# Side-chain swaps in a minibinder against a cytochrome P460 domain

The site on this bacterial cytochrome P460 domain-containing protein posed a mixed chemical problem. Its aromatic and aliphatic side chains lay among serines, threonines and exposed backbone, so a binder had to cover greasy surface without leaving buried polar groups unpaired.

Target sequence: MRIPIFLCASWISFSGFCSSNASFPDDIENMVRVKQSIIPGRDVVLPESTPTFLQETVKMYNWINNGQGTTINIFVPENKVSAYKTHGPYEDGVTAVAIYEDQDIIFVTEHLAGEPLYGTYDRLGNDISHTHPSFNVSTCNACHNGYRDICRGGTCATPIIDVFKPKK

Starting minibinder, 73 residues: QKKEMTPEELEQFNKDMAKFMKDNLDKLEGGDEGEAYKVYDELYEKMQDFFKKNNLTEDSVKLAQGLFAMALQ

This is the structural model for those sequences.
Amino acid sequence: MRIPIFLCASWISFSGFCSSNASFPDDIENMVRVKQSIIPGRDVVLPESTPTFLQETVKMYNWINNGQGTTINIFVPENKVSAYKTHGPYEDGVTAVAIYEDQDIIFVTEHLAGEPLYGTYDRLGNDISHTHPSFNVSTCNACHNGYRDICRGGTCATPIIDVFKPKK
Amino acid sequence: QKKEMTPEELEQFNKDMAKFMKDNLDKLEGGDEGEAYKVYDELYEKMQDFFKKNNLTEDSVKLAQGLFAMALQ
């Protein structure tokens, strides 16, 4: 007979204080767009010579927008645009917000003392991180920590290359 | 017998694949489409080897590959 589990609550109640998730920013409407990315839908027409990796990757996006793809827009505070375009580590306040155009999904990355914090929200600011494995903060950490040492210029805030867009 | 990917496995997957892409960045950015496509073919093989080695479910495979591809964009 070992109930009550206040000790369990103690363990998790301070995780936000030691490894806090990013907060939903209250100044989103004042941020500026710095990048736009395309997630292709399943009906995209690919050239016949398209590598198998790219062909299979389109299939991996089918859970997004019922397989119809989306456009992702990345926003940052206007006074942090120049800092965002560096390769990091970033100063505090370099918040990046990725908004899916036709989905109620906003990804937030904050920076605190050179370390990223992540959060996933709907457009009303409700935490939706538990509604899909791709939205979970531990998933965000796992991927971005994986890139940490290999990101272009020493940071993980910038994509390595554009997979589906030709370079000019 | 197949299992879901752990956060540690996902981190290692992304580290391994990002290192491979970095090591081939000159071929990817060099302007020769055929050379870039060879890099993508090799990447796909490395991903499949990782998925087999770790005996991952199809859902974990889709998550890992899809997220890595989005990170490249």
């Amino acid at each position: 007979m070992r109930i009550p589990i206040f000790l369990c609550a103690s363990w998790i109640s301070f995780s936000g204080f030691c490894s806090s998730n990013a907060s939903f920013p209250d100044d989103i409407e004042n941020m500026v767009r710095v990048k736009q990315s395309i997630i292709p839908g399943r009906d995209v027409v690919l050239p016949e010579s398209t590598p198998t990796f790219l062909q299979e990757t389109v299939k991996m996006y089918n859970w997004i927008n019922n397989g119809q793809g989306t456009t992702i827009n990345i926003f940052v505070p206007e006074n942090k645009v120049s800092a965002y375009k560096t390769h990091g580590p970033y100063e505090d306040g370099v918040t990046a917000v990725a908004i899916y155009e036709d989905q109620d999904i906003i990804f937030v990355t904050e920076h605190l003392a050179g370390e990223p914090l992540y959060g996933t929200y709907d457009r009303l600011g409700n935490d939706i991180s538990h509604t899909h494995p791709s939205f979970n903060v531990s998933t965000c950490n796992a991927c971005h920590n994986g890139y940490r040492d290999i990101c272009r210029g020493g940071t993980c805030a910038t994509p390595i290359i554009d997979v589906f867009k030709p370079k000019k | 017998q197949k299992k879901e990917m752990t956060p540690e496995e996902l981190e290692q997957f992304n580290k391994d694949m990002a290192k491979f892409m970095k090591d081939n960045l000159d071929k990817l950015e060099g302007g020769d489409e055929g050379e870039a496509y060879k890099v993508y073919d090799e990447l796909y093989e490395k991903m499949q080897d990782f998925f087999k080695k770790n005996n991952l479910t199809e859902d974990s495979v889709k998550l890992a590959q899809g997220l890595f591809a989005m990170a490249l964009q």

All structures and effects described here were computed, and none was measured by experiment.

Initially, binder helix 1 lay along the target from Ala142 to Ile150, helix 2 gathered around target Phe53, and helix 3 reached target Met60, Tyr61 and Ser134. Each trial applied one or more swaps to the best design so far, called the baseline.

## Trial 1: Q73Y

The Q73Y variant was predicted to bind the target worse and was not kept. At the binder's C-terminus, Gln73 had hydrogen-bonded through its backbone to target Lys35 and Ser37, and also bonded to the backbone of target Ile38. Tyrosine retained the Lys35 bond, merely rested against Ser37 and lost the Ile38 bond, suggesting that an amide suited this strand better than a ring.

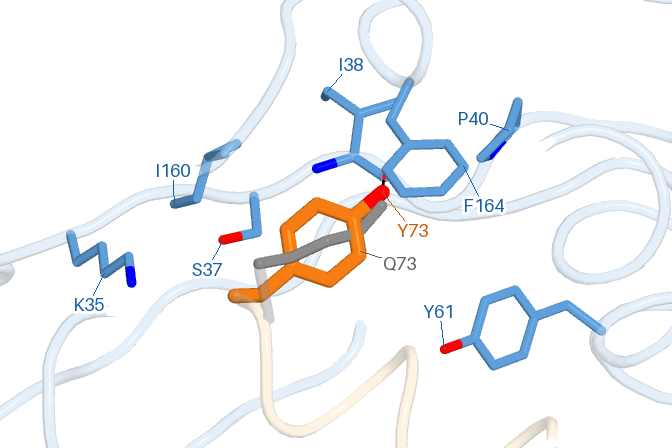
Q73Y near target Lys35, Ser37, Ile38 and Phe164, with the old side chain gray, the new one orange and target residues blue. Here and below, any dashes link polar atoms that lie close in one sampled model; a bond that most other predictions lack is treated as absent in the text.

## Trial 2: K15L/A18Y

Predicted affinity for K15L/A18Y was compromised, so the baseline stood. In helix 1, binder Leu15 met target Gly146 just as lysine had. Binder Tyr18 kept alanine's contact with target Tyr147 but exchanged Ile150 for Gly146 and Ile160, while binder Asn14 lost Tyr147. The rigid ring may have crowded this patch, although neither swap was tested alone.

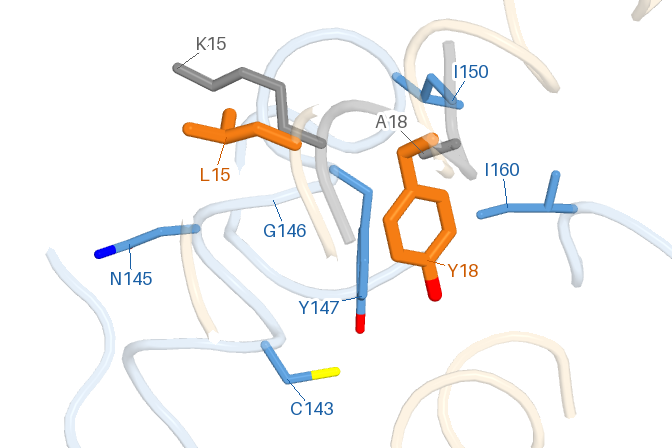
K15L/A18Y near target Gly146, Tyr147, Ile150 and Ile160.

## Trial 3: Y44S/L67A/Q73M

Y44S/L67A/Q73M was predicted to impair binding severely and was discarded. Binder Tyr44 in helix 2 had covered target Thr52, Phe53 and Glu56, and binder Leu67 in helix 3 had met target Cys143. The variant could not be placed reliably, so its contacts were unknown. Shortening these side chains while removing the amide of binder Gln73 plausibly cost both packing and hydrogen bonding.

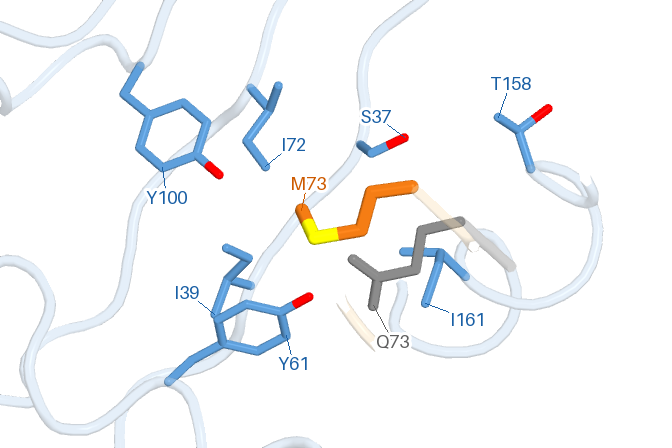
Q73M near target Ser37, Ile39, Tyr61 and Tyr100.

## Trial 4: L25I/L28K

The L25I/L28K variant was expected to bind worse and was dropped. Late in helix 1, binder Leu25 had grazed target Ile160 and Ile161, and binder Leu28 had rested on Ile161. No dependable model of the new complex emerged. A charged lysine may have been a poor partner for these isoleucines, but its effect could not be separated from that of L25I.

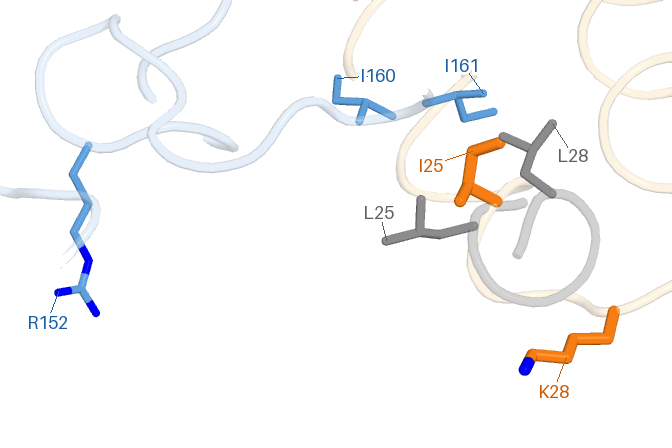
L25I/L28K near target Arg152, Ile160 and Ile161.

## Trial 5: Y40L/L43V/A69M

Computed affinity for Y40L/L43V/A69M was heavily compromised, leaving the baseline unchanged. Binder Tyr40 and Leu43 in helix 2 had both pressed against target Phe53, while binder Ala69 in helix 3 sat against target Thr57 and Tyr61. The variant's position was uncertain. Smaller side chains may have uncovered Phe53, and methionine may not have fitted where alanine had.

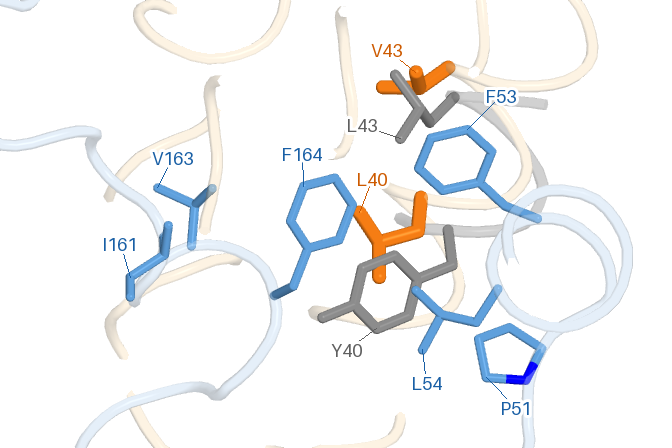
Y40L/L43V near target Pro51, Phe53, Leu54 and Ile161.

## Trial 6: L10N/L43F/K62Y

L10N/L43F/K62Y was predicted to weaken binding greatly and was set aside. These swaps touched every helix: binder Leu10 had contacted target Ala142 and Cys143, binder Leu43 target Phe53, and binder Lys62 target Met60. Without a trustworthy pose, the contacts could not explain the loss, though added polarity at position 10 and added bulk elsewhere were both candidates.

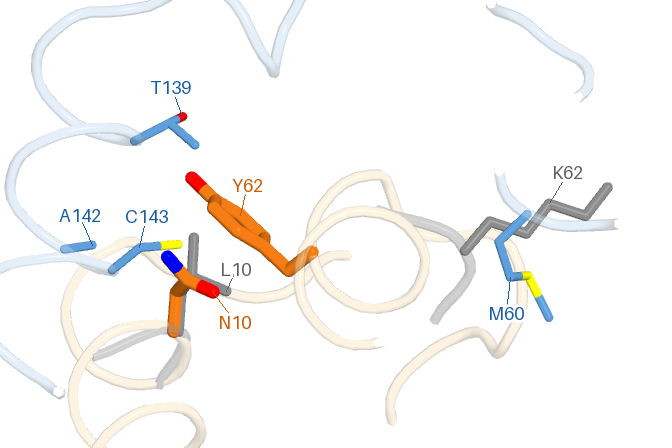
L10N/K62Y overlaid on the baseline pose, near target Met60, Ala142 and Cys143.

## Trial 7: A18M

The A18M variant was predicted to bind better and became the baseline. Binder Met18 touched target Tyr147 and Ile150, as alanine had, and a backbone hydrogen bond appeared between binder Leu72 and target Ile160. This lone swap accounted for the gain. A long, flexible, nonpolar side chain probably filled the space more fully than alanine, and perhaps more comfortably than the tyrosine of trial 2.

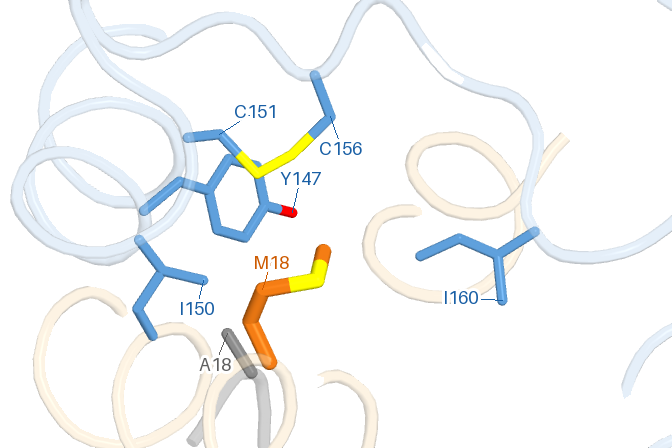
A18M near target Tyr147, Ile150, Cys156 and Ile160.

## Trial 8: M5I/N14F/K19Q

Predicted affinity for M5I/N14F/K19Q was improved, and all three swaps were carried forward. In helix 1, binder Phe14 gave up asparagine's hydrogen bond to target Tyr147 but still lay against that ring and Cys143. Binder Gln19 settled onto target Ile150, which lysine had only brushed, as binder Met18 moved off it. Binder loop position 5 made no lasting contact before or after. Greater nonpolar burial by Phe14 was a plausible cause, though no variant isolated it.

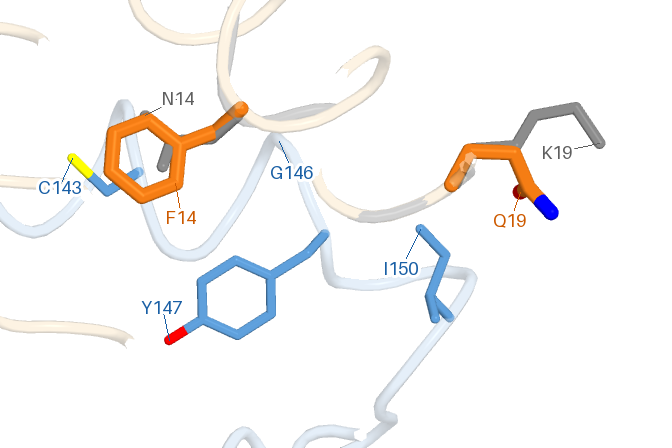
N14F/K19Q near target Cys143, Gly146, Tyr147 and Ile150.

## Trial 9: P7L/L63F

P7L/L63F was computed to improve binding, and both swaps joined the baseline. Early in helix 1, binder Pro7 had scarcely reached target Ala142, whereas leucine lay against both Ser138 and Ala142. In helix 3, binder Phe63 retained leucine's contact with target Pro133. The gain could have come from the longer reach at position 7, from a favorable pairing of aromatic ring and proline, or from both.

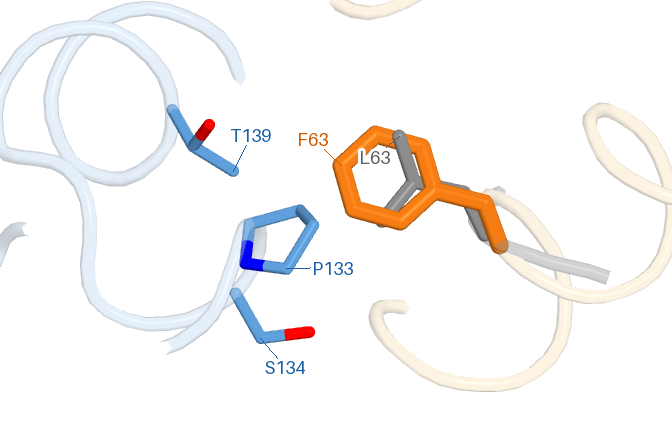
L63F near target Pro133, Ser134 and Thr139.

## Trial 10: K15Q/M18R/M70W

The K15Q/M18R/M70W variant was predicted to bind far worse and was rejected. Binder Met70 in helix 3 had nestled among target Ile39, Tyr61, Ile64 and Tyr100, while binder Lys15 and Met18 met target Gly146 and Tyr147, respectively. The new complex was too uncertain to interpret. Tryptophan may have overfilled the pocket, and arginine may have brought charge to a patch that preferred methionine.

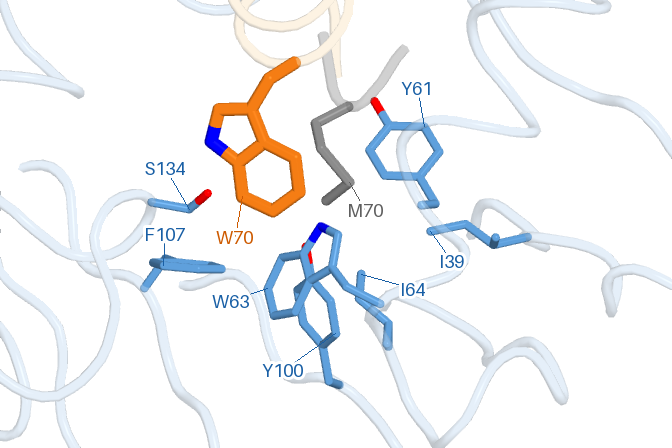
M70W near target Ile39, Tyr61, Ile64 and Tyr100.

## Trial 11: K15R/Q65H/L67N

Modelled affinity for K15R/Q65H/L67N was improved, making this variant the baseline. In helix 3, binder Gln65 had touched only target Met60; histidine added Phe53, Glu56 and Thr57, with a hydrogen bond to Thr57. Binder Asn67 traded leucine's packing against target Ser134, Thr139 and Cys143 for a hydrogen bond to Ser134. Binder Arg15 stayed on target Gly146. Pairing the target's hydroxyl-bearing residues with polar partners probably helped, although the credit belonged to the set.

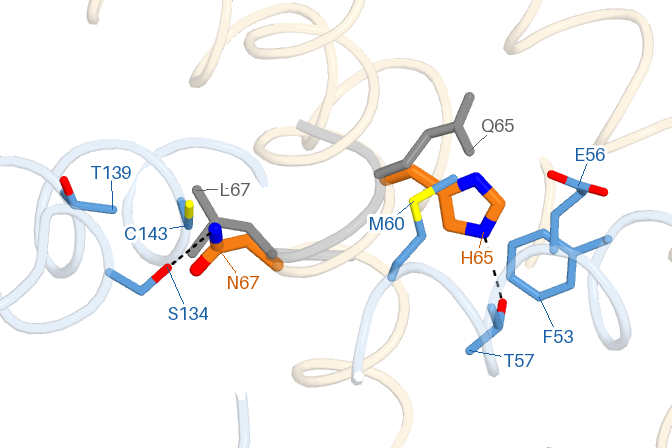
Q65H/L67N near target Phe53, Thr57, Met60 and Ser134.

## Trial 12: L7F/E11M/F63L

L7F/E11M/F63L was predicted to impair binding sharply and was not adopted. Binder Phe7 lost leucine's contact with target Ser138 and only skimmed Ala142. Binder Met11 kept glutamate's contact with target Ala142 but shifted from Asn145 to Gly146. Binder Leu63 made no stable contact where phenylalanine had covered target Pro133, Ser134 and Thr139. Both swaps from trial 9 had been replaced, and the lost packing probably contributed to the decline.

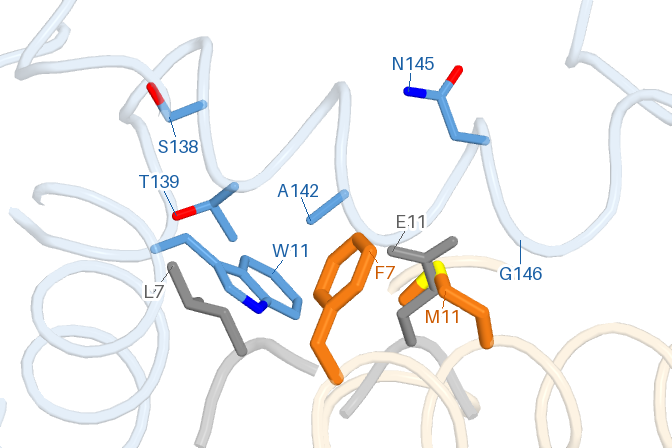
L7F/E11M near target Ser138, Ala142, Asn145 and Gly146.

## Trial 13: M47I/A69S

The M47I/A69S variant was expected to bind much worse, and the baseline was retained. Binder Met47 in helix 2 had reached target Phe53. Binder Ala69 had fitted against target Thr57 and Tyr61, its backbone hydrogen-bonded to the latter. No reliable placement was found for the variant. Branched isoleucine might have fallen short of Phe53, or serine might have buried an unpaired hydroxyl.

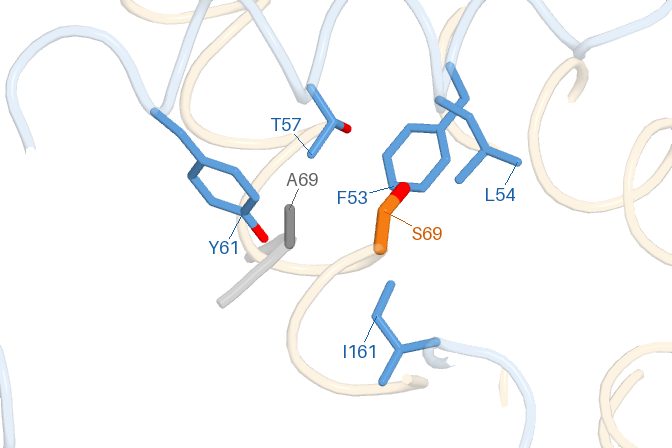
A69S overlaid on the baseline pose, near target Phe53, Thr57 and Tyr61.

## Trial 14: F14V/H65R/M70I

Predicted affinity for F14V/H65R/M70I was severely compromised, and none of the swaps was kept. Binder Val14 touched target Cys143 and Gly146 but lost phenylalanine's contact with Tyr147. Binder Arg65 held only target Met60, forfeiting histidine's wider packing and its bond to Thr57. Binder Ile70 lost methionine's contact with target Ile39 and hardly reached Tyr61. Each swap thinned a different patch, so the damage may have been shared.

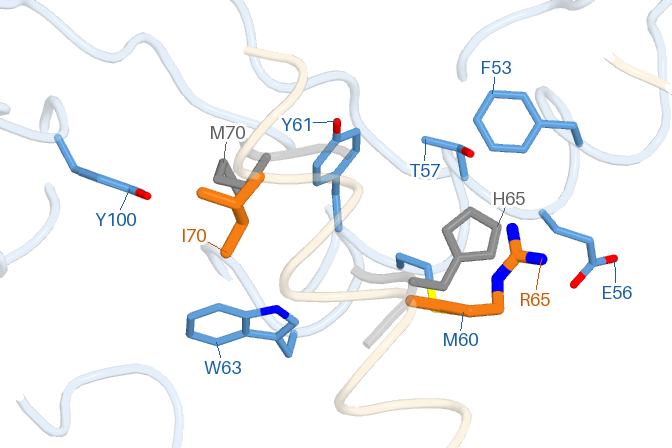
H65R/M70I near target Phe53, Thr57, Met60 and Tyr61.

## Trial 15: G66L

G66L was computed to impair binding and was dropped. Binder Gly66 in helix 3 had made only glancing contact with target Met60 and Tyr61. Leucine engaged both, along with target Trp63, yet binder Met70 lost target Ile39 and binder Leu72 lost target Ile161. The added bulk may have wedged the end of the helix away, costing more than the local packing returned.

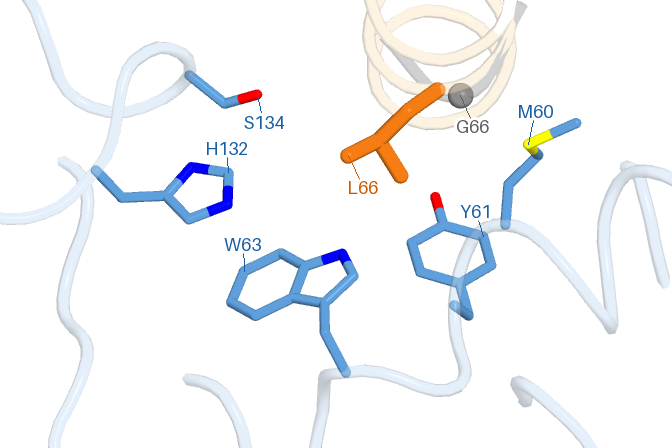
G66L near target Met60, Tyr61 and Trp63.

## Trial 16: M21F/N67K/L72I

The M21F/N67K/L72I variant was predicted to bind worse, so the baseline stood. Binder position 21 in helix 1 remained marginal to the interface. Binder Lys67 bonded to the backbone of target Ser134, the residue asparagine had engaged, and binder Ile72 kept target Phe53 while exchanging Ile161 for Ile160. Binder Ala69 lost both its packing and its hydrogen bond with target Tyr61, suggesting that the swaps had together shifted helix 3.

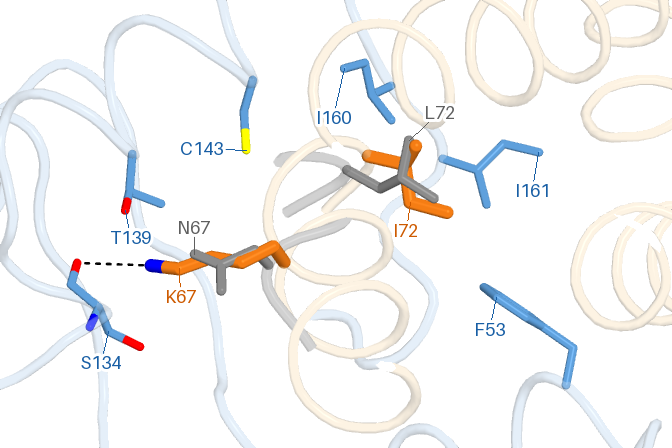
N67K/L72I near target Phe53, Ser134, Ile160 and Ile161.

## Trial 17: Y40T

Computed affinity for Y40T was greatly compromised, and the swap was rejected. Binder Tyr40 in helix 2 had spanned target Pro51, Phe53 and Leu54 and hydrogen-bonded to the backbone of target Ile160. Threonine retained only Phe53. Although it also carried a hydroxyl, it was apparently too short to cover the patch or reach that backbone. The Y40L swap in trial 5 may have suffered similarly from losing the phenol ring.

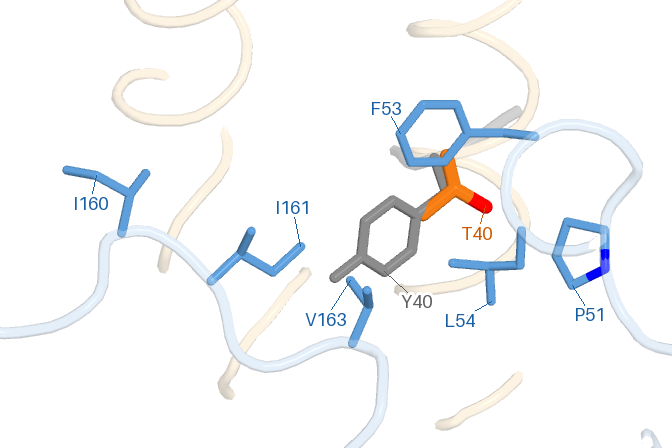
Y40T near target Pro51, Phe53, Leu54 and Ile160.

## The resulting design

The best design was the baseline established in trial 11, carrying M5I/P7L/N14F/K15R/A18M/K19Q/L63F/Q65H/L67N. It was predicted to bind far better than the starting design, and its interface was modelled with confidence.

Final sequence: QKKEITLEELEQFFRDMMQFMKDNLDKLEGGDEGEAYKVYDELYEKMQDFFKKNNLTEDSVKFAHGNFAMALQ

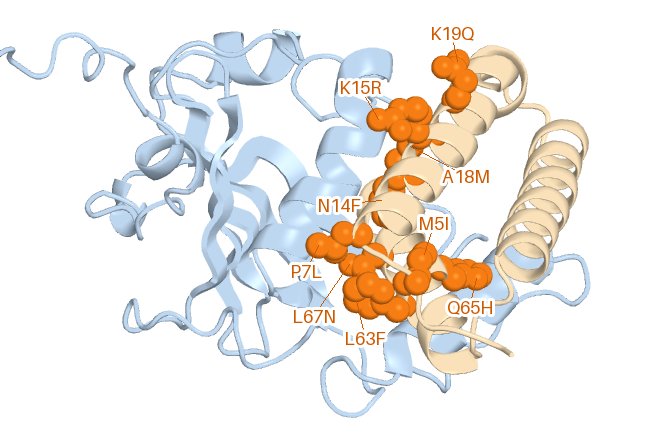
The whole final complex, with the target pale blue, the binder pale orange and side chains that differ from the start as orange spheres.

## What this target wants from a binder

The predictions favored a nonpolar enclosure around target Phe53, built from binder Tyr40, Leu43, Tyr44, Met47, Phe68 and Leu72. The evidence was clearest for Tyr40, which combined a broad ring with a hydrogen bond to the target backbone.

Along helix 1, they favored flexible, nonpolar Met18 against target Tyr147, the only improvement isolated by a single swap. Grouped swaps supported an aromatic ring at binder position 14 and leucine at position 7, near target Ala142.

Along helix 3, the preferred chemistry was mixed, and was inferred mostly from grouped swaps. Binder Phe63 covered target Pro133 and unbranched binder Met70 reached target Ile39, while binder His65 and Asn67 supplied hydrogen bonds to target Thr57 and Ser134. Small binder residues, Gly66 and Ala69, appeared to let the helix sit close. Just beyond it, binder Gln73 offered an amide to the target strand.

The predictions disfavored shortening binder Tyr40, putting leucine in place of Gly66 and replacing Gln73 with tyrosine. Less directly, they argued against trimming the side chains around target Phe53, placing charge at binder positions 18 or 28, and using a bulky or branched residue at position 70. Added bulk was favored only where the site appeared to have room for it.